# Fitting a minibinder to a DUF5071 surface

How can a small helical protein cover a greasy patch while satisfying the polar groups around it? This site on a DUF5071 domain-containing protein from Hyphomicrobiales mixes aromatic side chains, loop backbone and charges of both signs. Burying nonpolar surface is generally favorable, but a polar group that gives up water needs a new partner.

Target sequence: MIDVKGLIPRDKHDLDAVTTIQEAGYPAIAPILDELMEWTADGNWPVAHPLARFLSTLGRPIIEPVLRVLRGDDPTFKYFCLVTIVSALPVDVLKALESDLRRLAVNPSRWDKAEGVHEEAEAALLRLRS

Starting minibinder, 76 residues: MSERQRAIVARLRGIKELDPELYEKVFNPDGSLKPELDNEEALKELERAFIAVLASGFSEEAREEFKRKAERVLSQ

The predicted pose of the binder on its target:
């Protein structure tokens, strides 16, 4: 019996864990999905980009984890979520985020604005209109 | 330096661990931002270029484009 909590990266350099996560796939990693999202919170971490790429392929299961980030209080996490995960989502999945993207684009907090969250939300909205 | 500029600079500082060559195009050896880059237009251009590097998995093409954009800004 595989304990999926053991697949969570041990540190920002644990690329072997990311490979194992990719091989295990969804739905096996579903119980740790929010923990995996947290390892994408800084796009400069070596694990962040390959993990974000994997998460962006999951389809509808990634919607609620992404929404929890976009509705949260961490502007830096919102920024990286938008540029590394949301940017790679298929349009059919991206449509599920539309109302939250509009909120971030039109009514950003001061801290979201300072991080550029509103600009990245606008970029995502343009993909829905093209 | 505006809050938006500070945010971009903070993101670019993270390059050091991932790609020291790109970092050296933006920052002096003492860690300070090169003064030619201390403006919002230049920083936004480099941020977009670095996002492309991340998205490509550090492809040589994206890395070269980042360097080209940095050199262009530094020469202005």
């Amino acid at each position: 019996m595989i304990d999926v909590k053991g697949l969570i990266p041990r540190d920002k350099h644990d690329l072997d864990a990311v490979t194992t996560i990719q091989e295990a796939g969804y739905p096996a990693i579903a119980p740790i999905l929010d923990e995996l999202m947290e390892w994408t919170a800084d796009g400069n971490w070596p694990v962040a980009h390959p993990l974000a790429r994997f998460l962006s392929t999951l389809g509808r299961p990634i919607i609620e984890p992404v929404l929890r980030v976009l509705r949260g209080d961490d502007p830096t996490f919102k920024y990286f979520c938008l540029v590394t995960i949301v940017s790679a989502l298929p349009v059919d999945v991206l449509k599920a985020l539309e109302s939250d993207l509009r909120r971030l684009a039109v009514n950003p907090s001061r801290w979201d604005k300072a991080e550029g969250v509103h600009e990245e939300a606008e970029a995502a909205l343009l993909r829905l209109r093209s | 330096m505006s809050e938006r500029q500070r945010a971009i600079v903070a993101r670019l500082r993270g390059i050091k661990e991932l790609d020291p060559e790109l970092y050296e195009k933006v920052f002096n050896p003492d860690g300070s931002l090169k003064p030619e880059l201390d403006n919002e237009e230049a920083l936004k251009e480099l941020e977009r270029a670095f996002i492309a590097v991340l998205a490509s998995g550090f492809s040589e093409e994206a890395r070269e484009e980042f360097k080209r954009k940095a050199e262009r800004v530094l020469s202005q």

Every structure and binding effect described here is computed rather than measured. Each variant adds mutations to the parent sequence, meaning the best binder so far.

## 1. A7F + K44L

A7F + K44L is predicted to bind much more weakly. In the parent sequence, A7 rests against target E115 and K44 forms a salt bridge with target E119. The variant cannot be placed reliably, so crowding by phenylalanine and loss of the charge pair are only possible explanations.

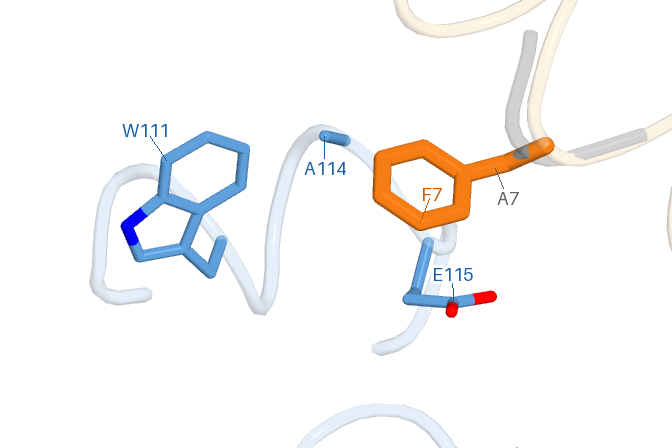
A7F near target W111, A114 and E115, with the old side chain gray, the new one orange and target residues blue. Only one of the repeated predictions is pictured each time, with dashes for its possible hydrogen bonds; the text goes by what most predictions agree on, which may be fewer bonds.

## 2. L18S + I51F

Predicted binding is stronger with L18S + I51F, which becomes the parent sequence. On helix 1, serine trades leucine's packing against target N44 and P46 for a hydrogen bond to the N44 backbone. On helix 3, phenylalanine keeps isoleucine's contact with target V83 and also reaches H49, Y79 and F80. Either change could account for the gain.

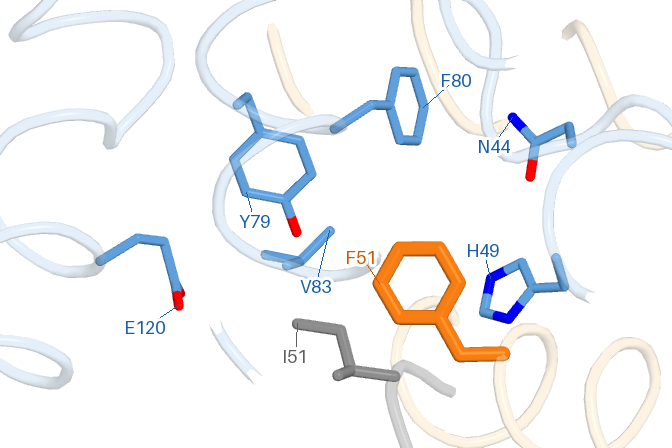
I51F among target H49, Y79, F80 and V83.

## 3. E17Q + A55H

E17Q + A55H is a poorer predicted binder. Glutamine replaces a salt bridge to target K12 with a hydrogen bond, while position 55, formerly grazing target H49, now hydrogen-bonds to target R53. The lost charge attraction may outweigh that addition.

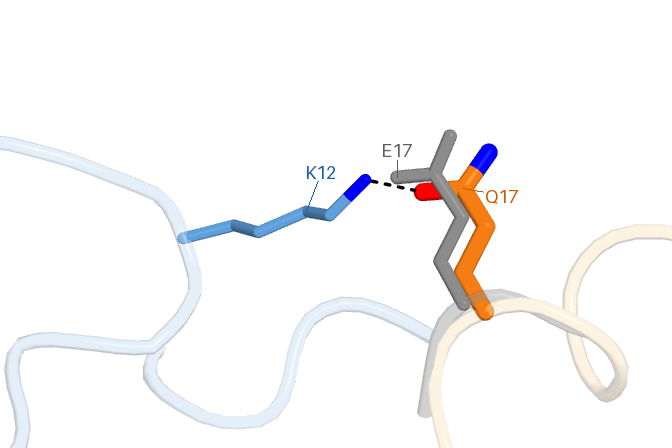
E17Q beside target K12.

## 4. A10R + F51V

With A10R + F51V, the modelled interaction gets much stronger, and both mutations are carried forward. A10 has no lasting partner, whereas arginine reaches from helix 1 to form a hydrogen bond with target T76 and a salt bridge with target E115. Valine retains only target V83 from phenylalanine's contacts, and binder I15 gains a backbone hydrogen bond to target N44. Arginine may supply an anchor while the smaller valine lets the helices settle.

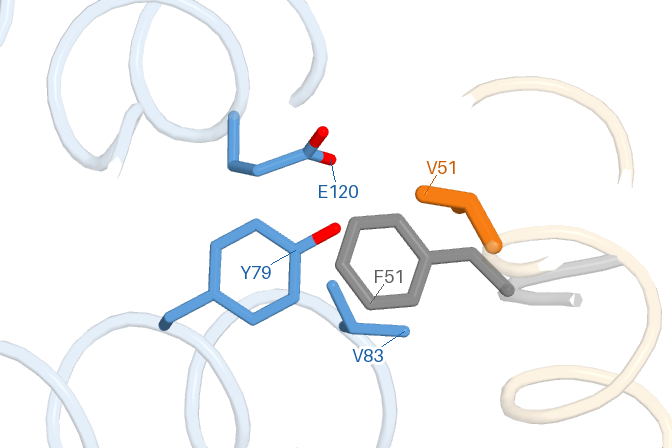
F51V near target Y79, V83 and E120, with the old binder superimposed on the new pose.

## 5. G14L + S18I

G14L + S18I is strongly disfavored by the calculation. Leucine presses against target N44, which glycine only brushes, and isoleucine exchanges serine's hydrogen bond for packing against target N44, W45 and P46. Binder R11 and I15 lose their backbone hydrogen bonds to N44, suggesting that the added bulk disturbs helix 1's fit along this loop.

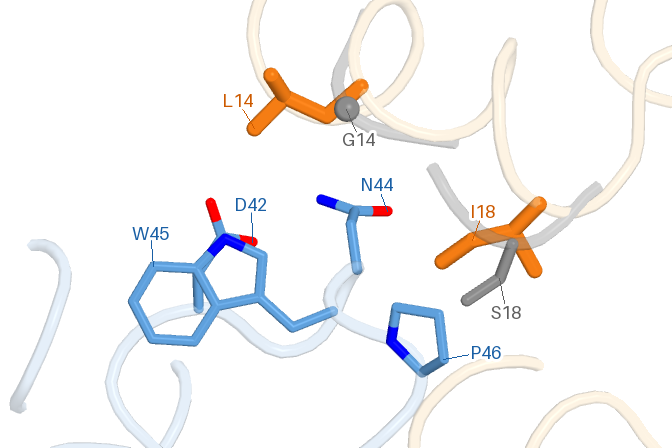
S18I and G14L beside target D42, N44, W45 and P46.

## 6. E17K + A55Y

Predicted binding is far weaker for E17K + A55Y. The salt bridge from position 17 to target K12 gives way to neighboring positive charges. Tyrosine keeps alanine's backbone hydrogen bond to target H49 and adds contacts with target R53 and S87, leaving the charge reversal as the likelier cause.

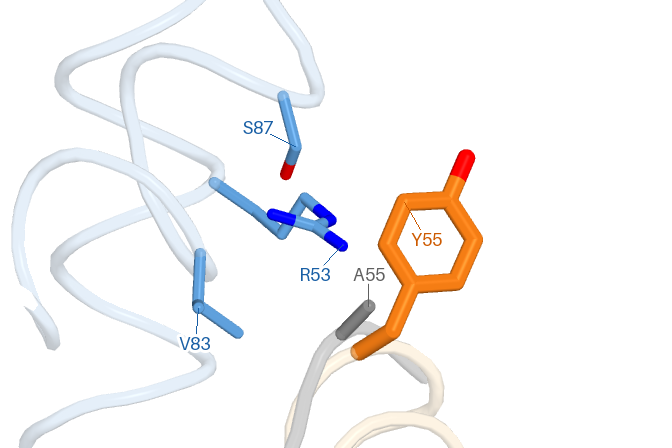
A55Y near target R53, V83 and S87.

## 7. G14R + S56F

G14R + S56F makes a much poorer predicted binder. Arginine gains a salt bridge to target D42, while position 56 only skims target H49 with either side chain. Meanwhile, hydrogen bonds disappear between binder R10 and target T76, and between binder R11 and I15 and target N44. The new charge pair seems to come at the expense of the existing fit.

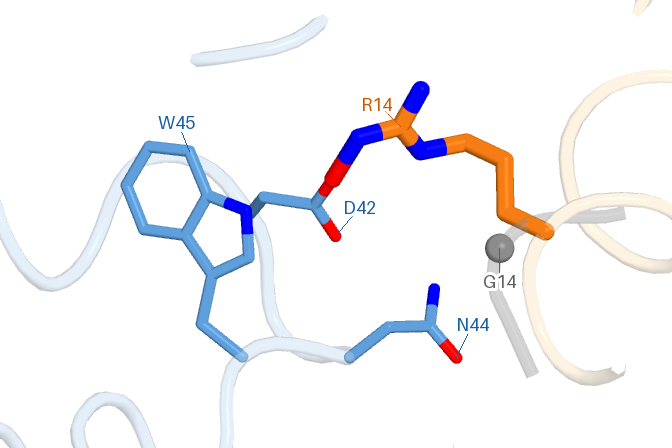
G14R beside target D42, N44 and W45.

## 8. R4H + R11I

R4H + R11I leaves predicted binding essentially unchanged, and the parent sequence stays. Histidine swaps a salt bridge with target E119 for a hydrogen bond to the backbone of target A114. Isoleucine loses arginine's contacts with target E115 and F80 but keeps those with N44 and Y79. Binder K44 now pairs with target E119, which may compensate.

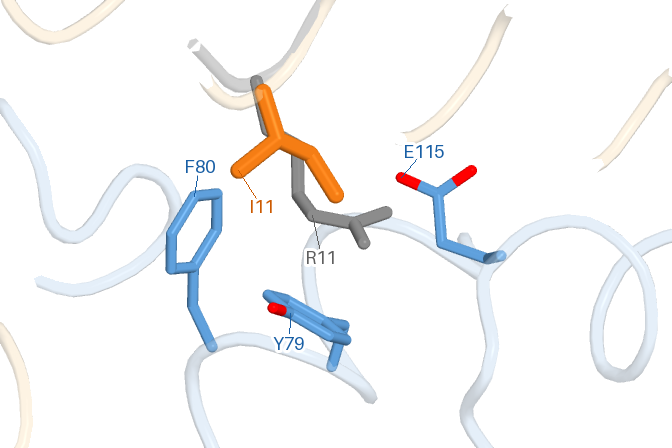
R11I near target Y79, F80 and E115.

## 9. E3K + R48A

The modelled interaction gets much weaker with E3K + R48A. Lysine removes the salt bridge from the start of helix 1 to target R110, and the binder shifts position. Residue 48 has no stable target contact before or after, so the charge reversal is the more direct explanation.

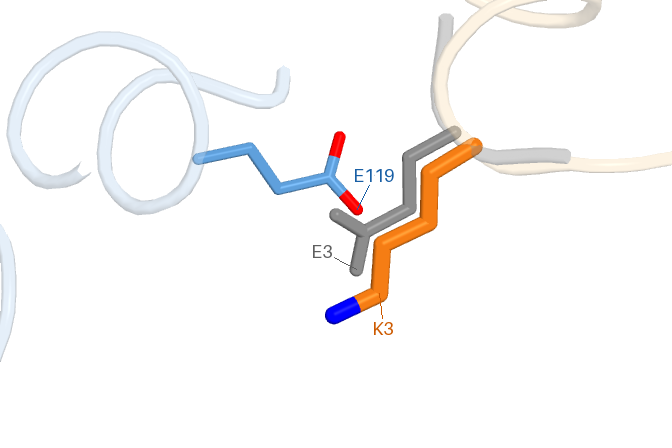
E3K with target E119, the old binder overlaid on the new pose.

## 10. R10K + I15E

The calculation strongly disfavors R10K + I15E. In the parent sequence, R10 engages target T76 and E115, and I15 makes a backbone hydrogen bond to target N44. No dependable arrangement emerges for the variant, so its contacts cannot explain the result. Lysine does preserve the charge, but lacks arginine's reach and broad hydrogen-bonding group.

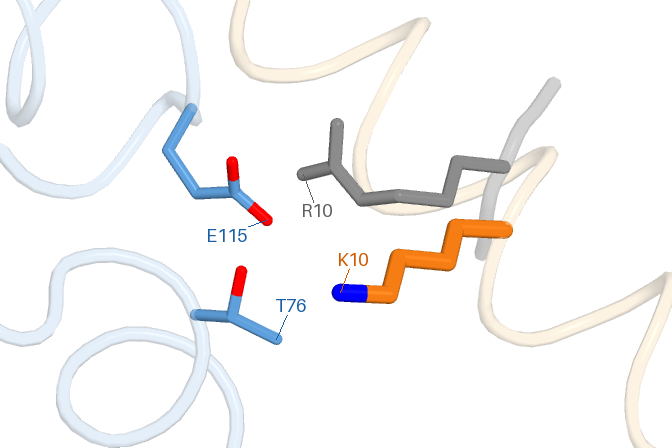
R10K near target T76 and E115, with the variant placed on the parent's pose.

## 11. R10D + V51W

R10D + V51W is predicted to bind far more weakly. Aspartate, short and negative, loses arginine's links to target T76 and E115. Tryptophan leaves valine's partner, target V83, and spreads across target N44, H49, Y79 and F80. That wider coverage either fails to offset the loss or adds strain of its own.

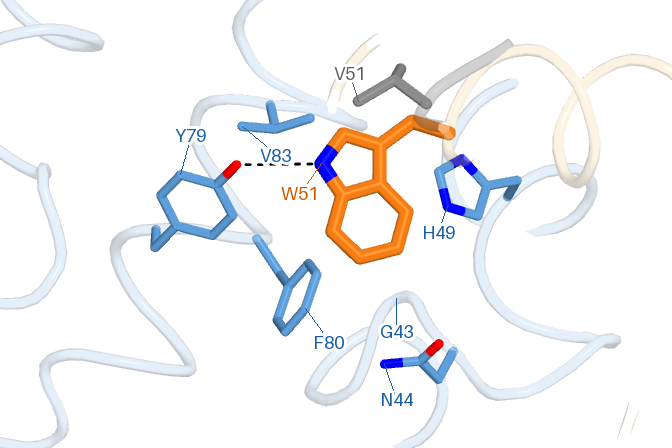
V51W among target N44, H49, Y79, F80 and V83, with the old binder aligned to the new pose.

## 12. S18L + L54S

For S18L + L54S, predicted binding is much weaker. Residue 18 exchanges its hydrogen bond to target N44 for contact with target P46. On helix 3, L54 nestles against target G43, F80 and V83, whereas serine meets only target H49. A small polar side chain probably covers this nonpolar patch poorly.

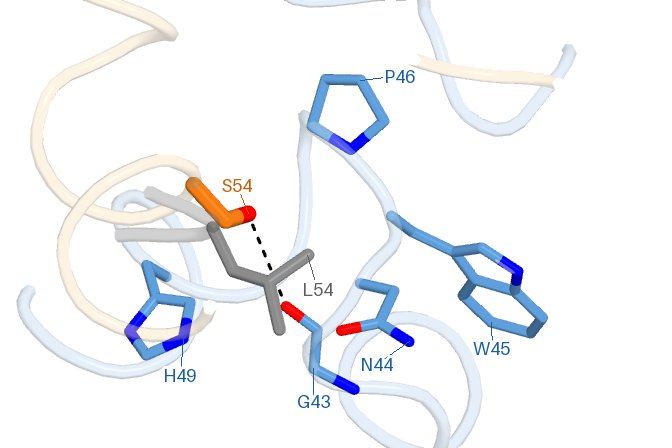
L54S near target G43, N44, P46 and H49, with the old binder overlaid on the new pose.

## 13. R10A + K25E

R10A + K25E is disfavored by the calculation. Alanine cannot reach target T76 or E115, and binder I15 loses its backbone hydrogen bond to target N44. Position 25, on helix 2, has no persistent target contact in either form. This points to a contribution from R10, although an indirect effect of K25E remains possible.

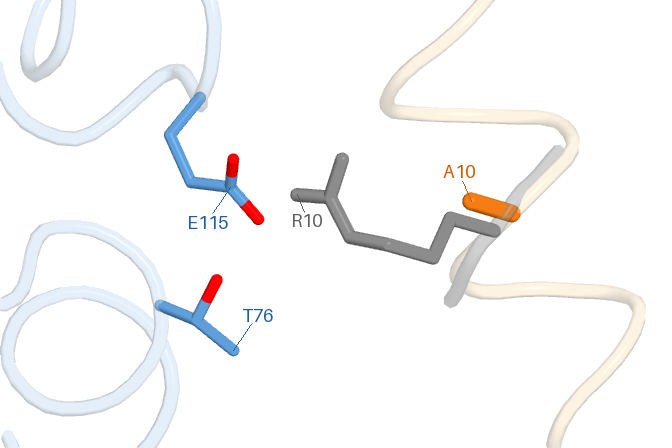
R10A beside target T76 and E115.

## 14. F50M + F58G

F50M + F58G is a far poorer predicted binder. Both phenylalanines only brush the target loop around N44. Methionine grazes target Y79 instead, and glycine, in a binder loop, makes no lasting contact. Such marginal contacts hardly explain the drop. The rings may support the binder's own fold, which would fit the loss of helix 1 hydrogen bonds to target T76 and N44.

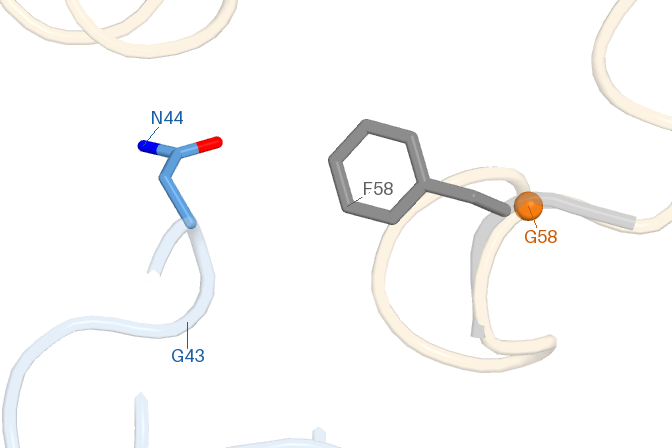
F58G near target G43 and N44.

## 15. R10A + S18L

With R10A + S18L, the modelled interaction gets weaker. Position 10 again loses target T76 and E115, while leucine lies against target N44 and P46 in place of serine's hydrogen bond. The decline resembles that of variant 13, so S18L shows no clear additional cost here.

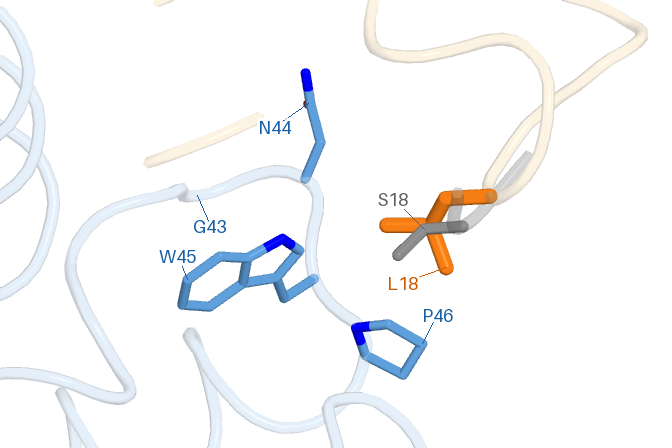
S18L beside target G43, N44, W45 and P46.

## 16. R10K + V51I

R10K + V51I is predicted to bind much more weakly. Lysine holds neither target T76 nor E115. Isoleucine touches target Y79 as well as V83, but binder R11 and I15 lose their backbone hydrogen bonds to target N44. Since the drop exceeds those of the R10A variants, the extra bulk at position 51 may contribute.

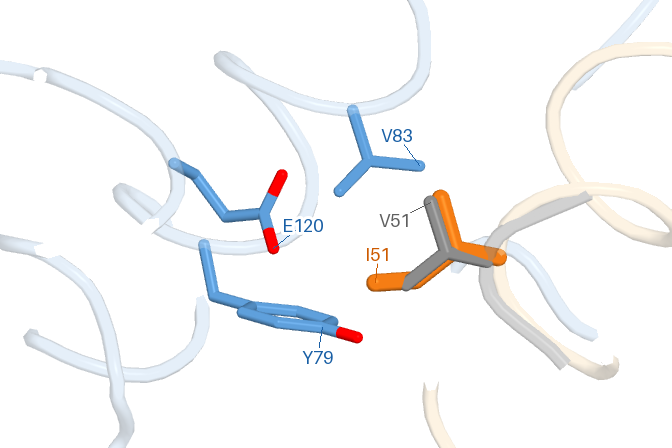
V51I near target Y79, V83 and E120.

## What this target wants from a binder

The best design is variant 4, a far better predicted binder than the start, from which it differs by A10R + L18S + I51V.

Final sequence: MSERQRAIVRRLRGIKESDPELYEKVFNPDGSLKPELDNEEALKELERAFVAVLASGFSEEAREEFKRKAERVLSQ

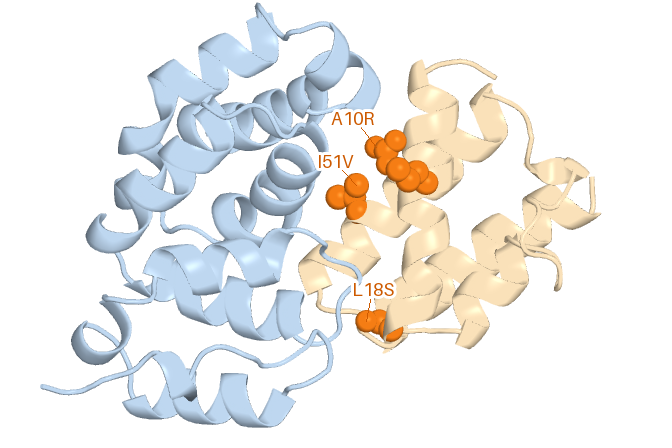
The final complex, with the target pale blue, the binder pale orange and side chains changed from the start as orange spheres.

The predictions favor a helix 1 that complements the target's charges: arginine at position 10 for target T76 and E115, and glutamates at 3 and 17 for target R110 and K12. Along the target's N44 loop, they favor small residues, glycine at 14 and, less certainly, serine at 18. Binder R4 and R11 also form salt bridges, but can be replaced together with little predicted change.

On helix 3, the favored design covers the patch around target V83 with moderately sized nonpolar side chains, valine at 51 and leucine at 54. It also retains binder F50 and the loop residue F58, possibly as structural support.

The calculations argue against reversing the charges at binder positions 3, 10 and 17, substituting lysine for R10, adding bulk at 7 or 14, or making 54 small and polar. Because every variant pairs its mutations, these individual preferences remain inferences. Overall, the predictions favor matched charges and a close fit over simply covering more surface.